# Shaping a helical minibinder against ubiquitin-conjugating enzyme E2 G2

Target, ubiquitin-conjugating enzyme E2 G2: MAEYKQLTLNPPEGIVAGPMNEENFFEWEALIMGPEDTCFEFGVFPAILSFPLDYPLSPPKMRFTCEMFHPNIYPDGRVCISILHAPGDDPMGYESSAERWSPVQSVEKILLSVVSMLAEPNDESGANVDASKMWRDDREQFYRIAKQTVQKSLGL

Starting binder, 66 residues: MSDEEKEKIKFYIKILFQVAKQTLRYYIRLIERNPGLLTPEDVAYLIYRYVKFVIRLIRRVLRKLQ

Computed backbone of the complex, before any changes:
Amino acid sequence: MAEYKQLTLNPPEGIVAGPMNEENFFEWEALIMGPEDTCFEFGVFPAILSFPLDYPLSPPKMRFTCEMFHPNIYPDGRVCISILHAPGDDPMGYESSAERWSPVQSVEKILLSVVSMLAEPNDESGANVDASKMWRDDREQFYRIAKQTVQKSLGL
Amino acid sequence: MSDEEKEKIKFYIKILFQVAKQTLRYYIRLIERNPGLLTPEDVAYLIYRYVKFVIRLIRRVLRKLQ
């Protein structure tokens, strides 16, 4: 309850977030803006967070509802980063030092991790094989496609 | 000014309006969907935060046009 209001009123920079309606706090809408001075700059990327019934024991799921081109985002928009996985639920073989979900994590921490993921793409998860390969092998093409997705997010 | 400079200005003006418009739409939706959660003071604060965001956005666009 307090976390909902605090995050809604005072989100991290570049983020707007809050419940999709006050009758169901298990579904949130977030707006993730592309980090300054990155290939995603000026992007406006909506996403949905879905909280499980046993939250905070299990992490929420996060999915972008717009087209994204990023190594850690599946083509259908699902976000695949270590903080969204509990220890022992490690389908991608995340590094042992990578921060995982625990009940003391917060929605704010998840959103900050997503912004960090956008600011510094990596091929850690391989959720989007084409994006991962292009990030490694053809960085300029990656930037071109990422900038195209920014324009699509704006309806341009 | 050159044709390239004119097109750059048009492009960033389009970006400015679209970012501001889509972000405003989200703030409005947030306020409309949570009438019991947000007091009038909270709504005023969200409006203030949106205005601050737009001012920062304008500054960033101006830097790109330099």

The binder sets two helices and their connecting loop against a broad surface of the target. The site includes the target's N-terminal helix (Lys5, Thr8, Leu9), its strands (Val16, Glu29, Leu31, Met33, Val44), its loops (Glu22, Glu36, Glu41, Phe42) and its C-terminal end (Gln151, Leu154). Below, target residues are labelled as such, and all others belong to the binder.

Every structure and binding effect described here is computed, with nothing measured. Each design is built on and compared with the baseline, meaning the best design so far, initially the starting binder.

## Helix 2 and the target's N-terminal helix

Design 1 combines p.Arg29Tyr, p.Asp42Val and p.Arg49Ser. Arg29 forms a salt bridge with target Glu29, Asp42 pairs with target Lys5 and rests on target Leu9, and Arg49 hydrogen-bonds to target Leu9, Asn10 and Pro11. The set is predicted to destabilize the complex greatly. Val42 meets target Thr8, while Tyr29 and Ser49 only graze the surface. Giving up salt bridges and hydrogen bonds together is the likely cost.

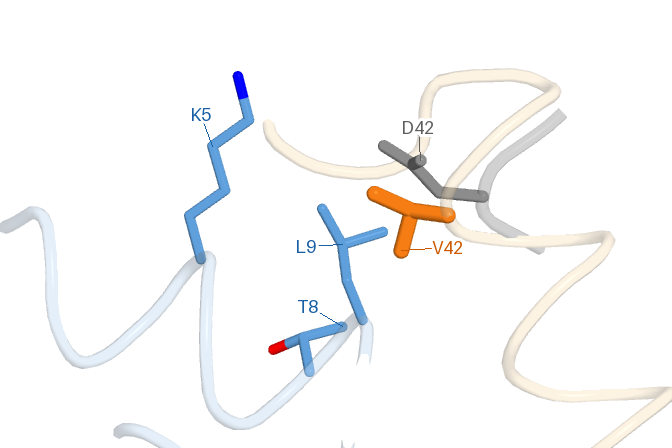
The p.Asp42Val change near target Lys5, Thr8 and Leu9, with the old side chain gray, the new one orange and target residues blue. Here and below, any dashes link polar atoms that lie close in one sampled model; the text goes by what most predictions agree on, which may be fewer bonds.

Design 2 makes p.Phe11Asp and p.Leu46Glu, replacing side chains that lie against target Gln151 and Leu9, respectively. This is expected to hurt badly. Asp11 finds no stable partner, Glu46 merely brushes target Thr8, and Gln22 loses its backbone bonds to the target. Carboxylates are costly to strip of water and probably make poor substitutes for nonpolar packing.

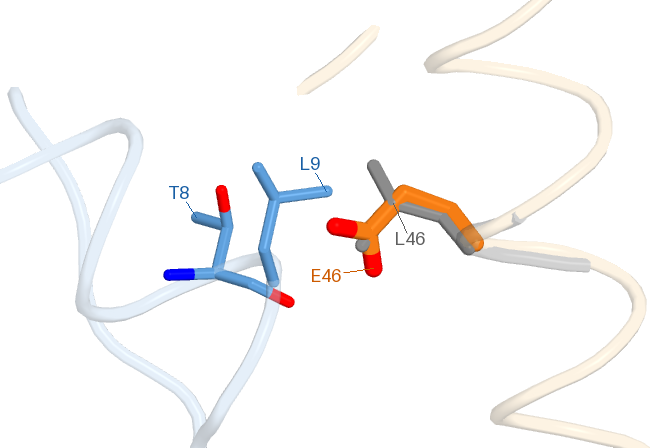
The p.Leu46Glu change beside target Thr8 and Leu9.

In design 3, p.Leu57Tyr alters a contact with target Phe42, and p.Arg63Lys a salt bridge with target Glu36. The pair is predicted to destabilize the complex. Both new residues keep those partners, but Val19 and Val61 come away from target Phe42. The bulkier tyrosine may crowd its neighbours off that ring.

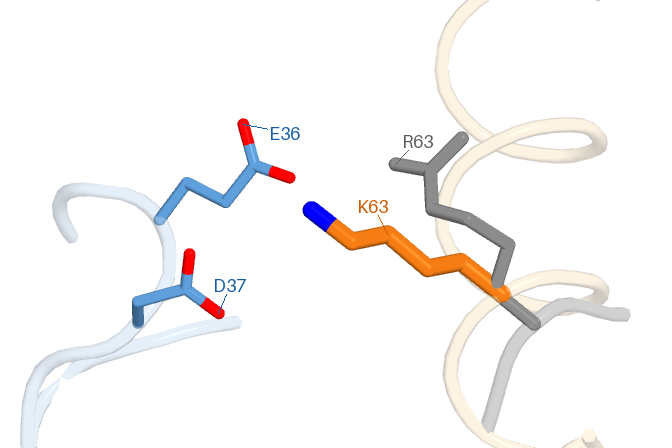
The p.Arg63Lys change beside target Glu36 and Asp37.

Design 4 pairs p.Arg49Gln with p.Leu57Met. Arg49 bonds to target Leu9, Asn10 and Pro11, and Leu57 leans on target Phe42. Predicted stability is essentially unchanged, and the baseline stays. Gln49 and Met57 make only glancing contact, while Arg60 settles against target Phe42. That gain might compensate, but the contacts do not clearly explain the tolerance.

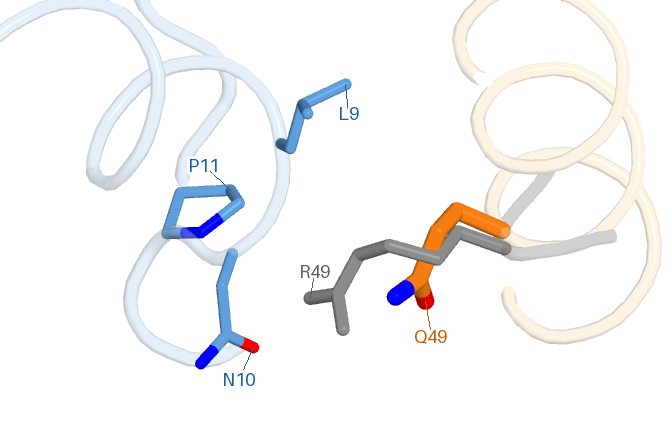
The p.Arg49Gln change beside target Leu9, Asn10 and Pro11.

## Around target Phe42, Val44 and Leu154

Design 5 brings together p.Gln22Ile, p.Tyr26His and p.Arg63Lys. Gln22 bonds to the backbone of target Ser153 and Leu154, Tyr26 covers target Glu29, Leu31 and Pro46, and Arg63 pairs with target Glu36. These changes are predicted to stabilize the complex, and all enter the baseline. Ile22 packs against target Val44 and Leu154, and Gln18 picks up a bond to the target Leu154 backbone. His26 contacts target Val16, Glu29 and Leu31, while Lys63 keeps the salt bridge. Plausibly the hydrophobic patch is better covered without leaving the backbone unpaired, though no change is isolated.

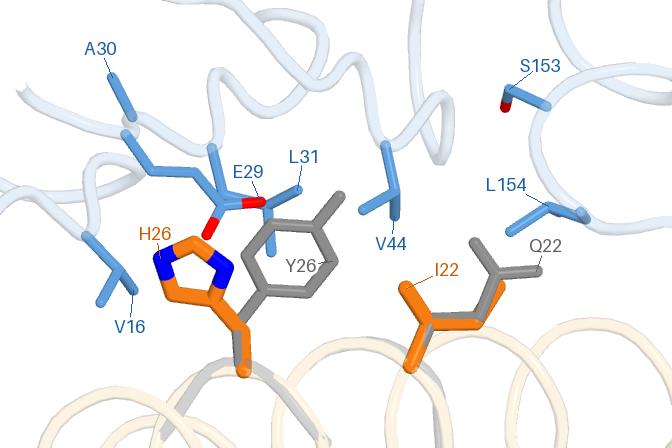
The p.Tyr26His and p.Gln22Ile changes among target Val16, Glu29, Leu31, Val44, Ser153 and Leu154.

Design 6 carries p.Val19Gln and p.Arg60Glu. Val19 sits against target Val44 and Leu154, and Arg60 against target Glu36 and Phe42. The combination is expected to hurt. Gln19 gains a bond to the target Phe42 backbone but brings a polar amide into greasy surroundings. Glu60 lies close to target Glu36 and Glu41, where like charges probably repel.

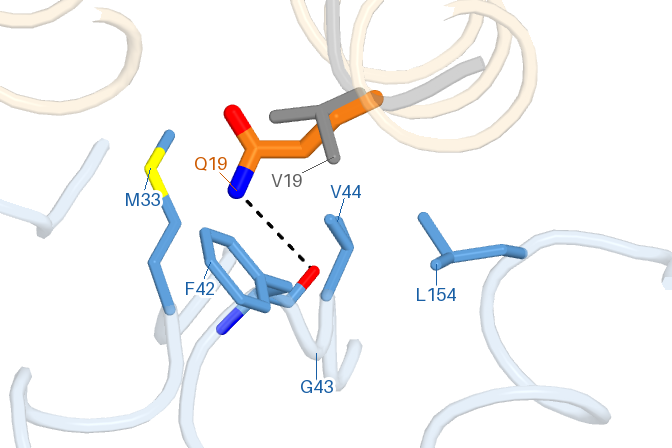
The p.Val19Gln change among target Met33, Phe42, Val44 and Leu154.

Design 7 introduces p.Tyr45His and p.Arg60Met, where Tyr45 rests on target Leu9 and Arg60 on target Glu36 and Phe42. The pair is expected to help, and this design becomes the baseline. His45 keeps its packing and adds hydrogen bonds to the target Leu9 backbone and target Asn10, which Arg49 stops bonding to. Met60 spreads across target Glu36, Glu41 and Phe42, and Arg56 now pairs with target Glu36. A flexible, neutral chain seems to suit this border between an aromatic ring and acids, although His45 may account for the gain instead.

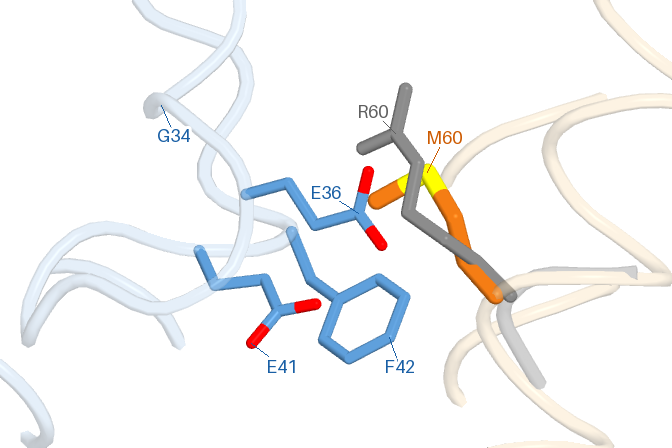
The p.Arg60Met change beside target Glu36, Glu41 and Phe42.

## The central face and its polar edges

Design 8 makes p.Thr23Ala, p.Arg49Gln and p.Val61Ile. Thr23 lightly contacts target Val16, Leu31, Met33 and Val44, Arg49 bonds to the backbone of target Leu9 and Pro11, and Val61 meets target Phe42. Together they are predicted to destabilize the complex. Ala23 skims only target Leu31, Gln49 bonds only to target Leu9, and Ile61 keeps its contact. Phe11, Val19 and Arg56 also lose interactions, so the cost may be spread over small losses.

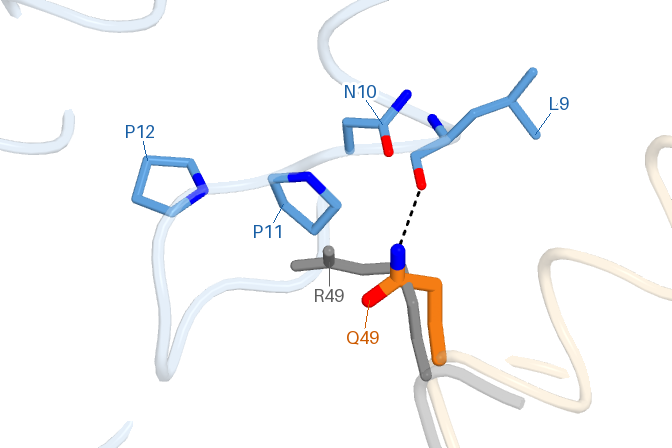
The p.Arg49Gln change along target Leu9, Asn10, Pro11 and Pro12.

In design 9, the changes are p.Phe11Tyr and p.Arg56Lys. Phe11 lies on target Gln151, and Arg56 bridges target Glu13 and Glu36. They are expected neither to help nor to hurt appreciably, and are not kept. Tyr11 hydrogen-bonds to target Gln151, while Lys56 pairs with target Glu13 alone. Preserving the ring and the charge apparently suffices.

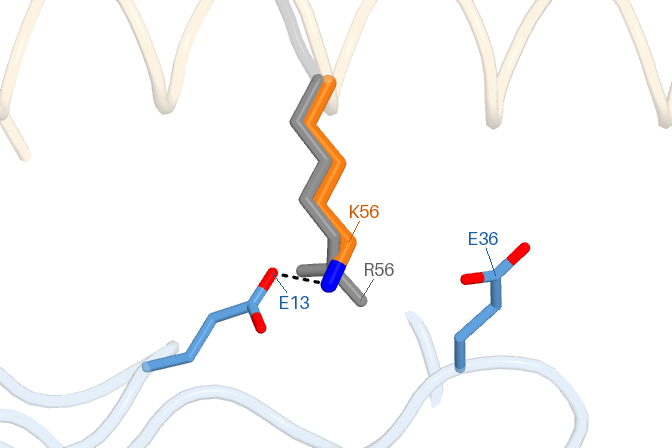
The p.Arg56Lys change near target Glu13 and Glu36.

Design 10 combines p.Arg33Asn, p.Arg49Gln and p.Tyr50His. Arg33 rests on target Met20 and pairs with target Glu29, Arg49 grips the backbone of target Leu9 and Pro11, and Tyr50 has no lasting contact. The prediction is a destabilized complex. Asn33 bonds to the target Met20 backbone but gives up the salt bridge, Gln49 loses its hold, and His50 stays unengaged. Since glutamine at 49 is tolerated in design 4, the missing charge at 33 is a reasonable suspect.

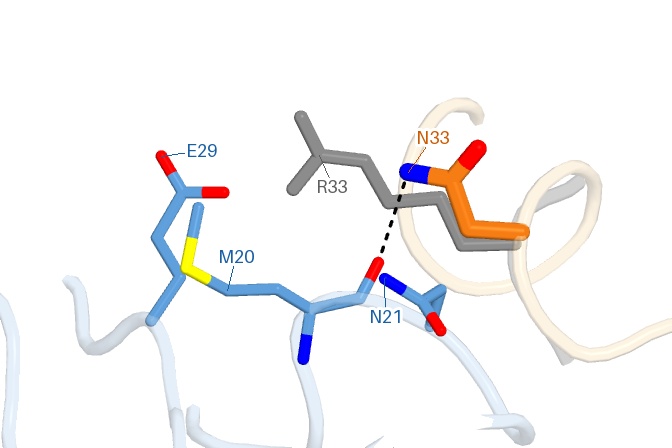
The p.Arg33Asn change beside target Met20, Asn21 and Glu29.

Design 11 applies p.Gln18Arg and p.Val61Ile. Gln18 bonds to the target Leu154 backbone and touches target Leu154 and Leu156, while Val61 contacts target Phe42. Little effect on stability is predicted, so the baseline holds. Arg18 keeps the backbone bond, though not the contact with target Leu156, and Ile61 still meets target Phe42. Each substitute seems able to do its predecessor's main job.

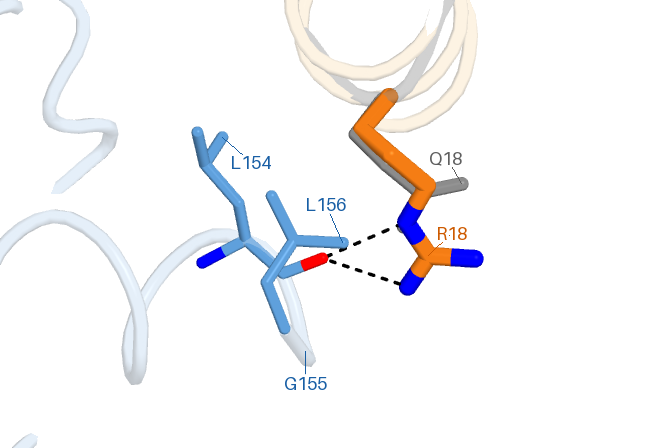
The p.Gln18Arg change beside target Leu154, Gly155 and Leu156.

Design 12 consists of p.Ile15Lys, p.His26Leu and p.Asn34Tyr. Ile15 packs against target Phe42 and Leu154, His26 against target Glu29 and Leu31, and Asn34 bonds to the target Pro19 backbone and touches target Glu22. The set is expected to hurt severely. The binder has no reliable modelled placement, so new contacts cannot be read. A charge in the hydrophobic patch or a bulky ring in the loop could be responsible, but both are conjecture.

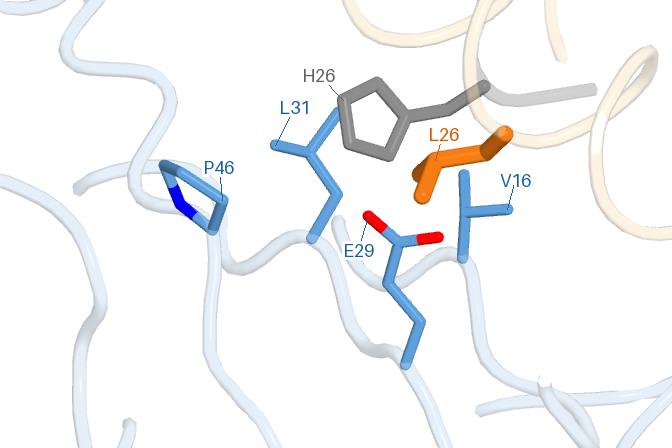
The p.His26Leu change, overlaid on the baseline's pose, near target Val16, Glu29, Leu31 and Pro46.

Design 13 joins p.Thr23Leu to p.Arg56Tyr. Thr23 skims the target strands, and Arg56 forms salt bridges with target Glu13 and Glu36. These changes are predicted to destabilize the complex. Leu23 gains no firm packing despite its size, and Tyr56 offers a hydrogen bond to target Glu36. Given that lysine is tolerated at 56, the lost positive charge probably matters.

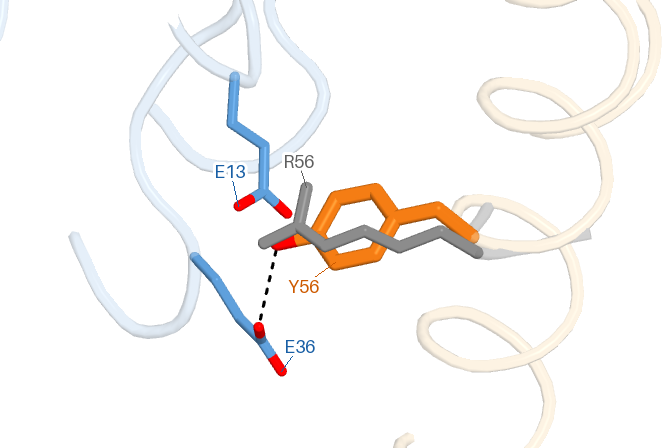
The p.Arg56Tyr change near target Glu13 and Glu36.

## The binder loop and its flanking helices

Design 14 has p.Asp42Met and p.Phe53Val. Asp42 pairs with target Lys5 and touches target Leu9, and Phe53 covers target Met33. A large destabilization of the complex is predicted. Met42 packs against target Tyr4, Lys5 and Thr8, and the smaller Val53 still reaches target Met33. As in design 1, nonpolar contact seems unable to replace the salt bridge, though losing the ring at 53 may contribute.

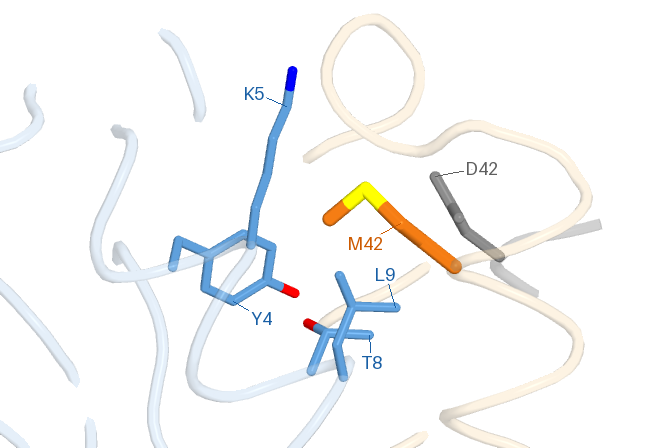
The p.Asp42Met change beside target Tyr4, Lys5, Thr8 and Leu9.

Design 15 makes p.Tyr12Met, p.Leu38Val and p.Arg49Pro. Tyr12 lies on target Phe42, Leu38 grazes target Leu9, and Arg49 bonds to the backbone of target Leu9 and Pro11. This is expected to hurt greatly. Met12 keeps its partner and Val38 brushes target Tyr4, but Pro49 only packs against target Pro11, and His45 lets go of target Leu9. Proline lacks a backbone NH and probably distorts helix 2.

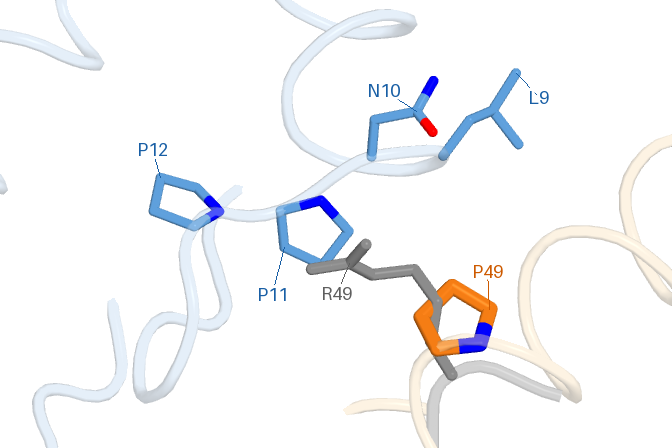
The p.Arg49Pro change along target Leu9, Asn10, Pro11 and Pro12.

In design 16, p.Ile15Leu alters a residue touching target Phe42 and Leu154, and p.Pro35Ile one touching target Glu22. The pair is expected to hurt. Leu15 reaches only target Phe42, Ile35 hardly meets target Glu22, and neighbouring contacts loosen in both regions. Side-chain branching may matter at 15, and proline may help hold the loop's shape.

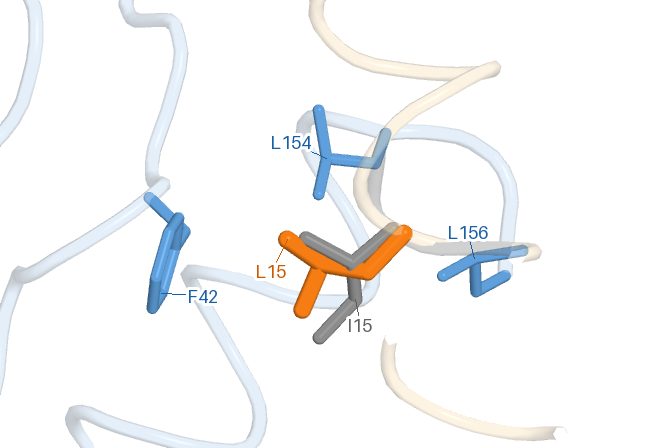
The p.Ile15Leu change near target Phe42, Leu154 and Leu156.

Design 17 combines p.Leu38Tyr, p.Arg49Gln and p.Arg56Leu. Leu38 skims target Leu9, Arg49 bonds to the backbone of target Leu9 and Pro11, and Arg56 pairs with target Glu13 and Glu36. The complex is predicted to be destabilized. Tyr38 meets target Thr8 as Leu30 leaves it, and Gln49 bonds only to target Leu9. Leu56 touches target Glu13 without a salt bridge, again suggesting that charge counts here.

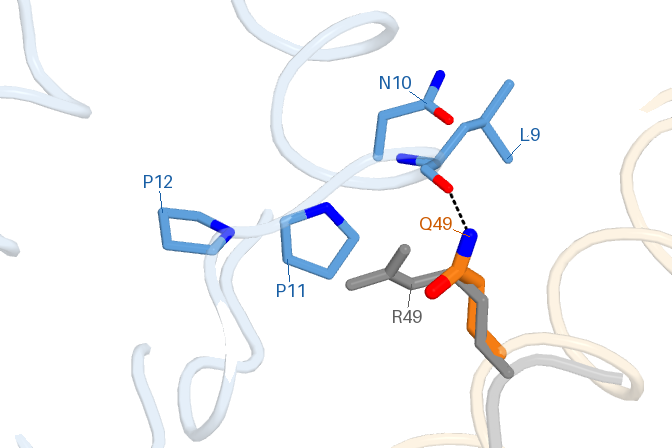
The p.Arg49Gln change next to target Leu9, Asn10, Pro11 and Pro12.

Design 18 carries p.Lys14Gly, p.Asn34Asp and p.Leu46Tyr. Lys14 rests on target Leu156, Asn34 bonds to the target Pro19 backbone and touches target Glu22, and Leu46 meets target Leu9. These changes are predicted to destabilize the complex strongly. Gly14 loses contact, while Tyr46 keeps its packing and bonds to target Thr8. Asp34 bonds to target Tyr4 but sits near target Glu22, and Gly36 loses its bond to that glutamate. Repulsion at the loop and a helix weakened by glycine are plausible causes.

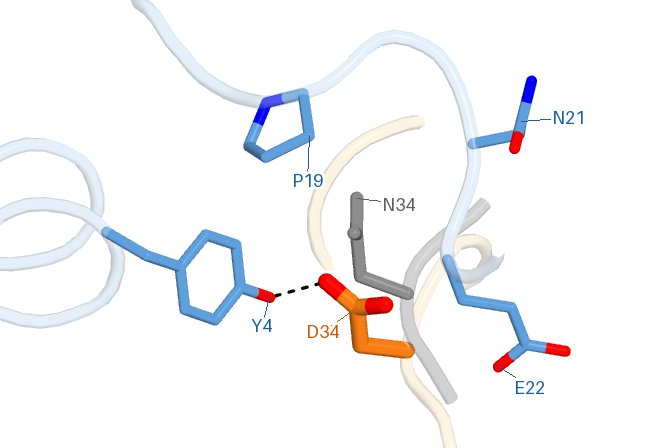
The p.Asn34Asp change among target Tyr4, Pro19, Asn21 and Glu22.

## The interface as a whole

Design 7 is the best overall, carrying p.Gln22Ile, p.Tyr26His, p.Tyr45His, p.Arg60Met and p.Arg63Lys. It is predicted to stabilize the complex greatly relative to the start, and its interface is modelled with confidence.

Final binder: MSDEEKEKIKFYIKILFQVAKITLRHYIRLIERNPGLLTPEDVAHLIYRYVKFVIRLIRMVLKKLQ

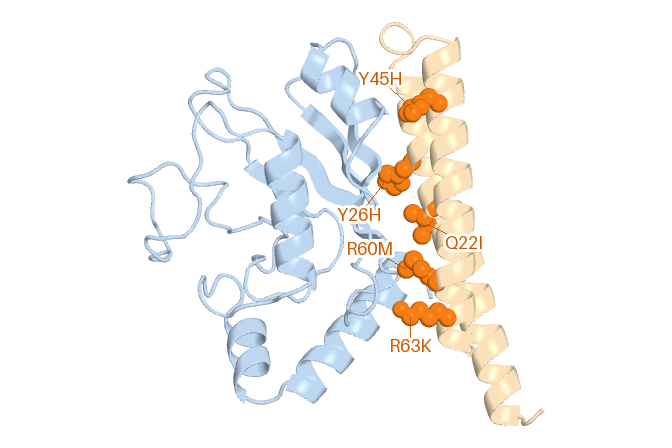
The whole final complex, with the target pale blue, the binder pale orange and side chains that differ from the start as orange spheres.

Because changes come in groups, preferences at single positions remain inferences. The predictions favor close nonpolar cover of target Phe42, Val44 and Leu154, supplied by Tyr12, Ile15, Val19, Ile22, Leu57, Met60 and Val61, with a hydrogen-bond donor at 18 for the adjacent backbone. His26 and Phe53 cover the target strands, and an aromatic residue at 11 suits target Gln151. Around target Leu9, the favored arrangement is Leu46 for packing, with His45 and Arg49 for hydrogen bonds, although glutamine at 49 is tolerated in one setting.

At the edges, the predictions favor complementary charge: Asp42 for target Lys5, and basic residues at 29, 33, 56, 63 and 64 for target Glu29, Glu13, Glu36, Asp37 and Glu41. They also favor keeping Asn34 and Pro35 in the loop against target Glu22. They argue against acids at 34 or 60, charged or polar replacements at nonpolar contacts, a bulky ring at 57, and proline or glycine within the helices.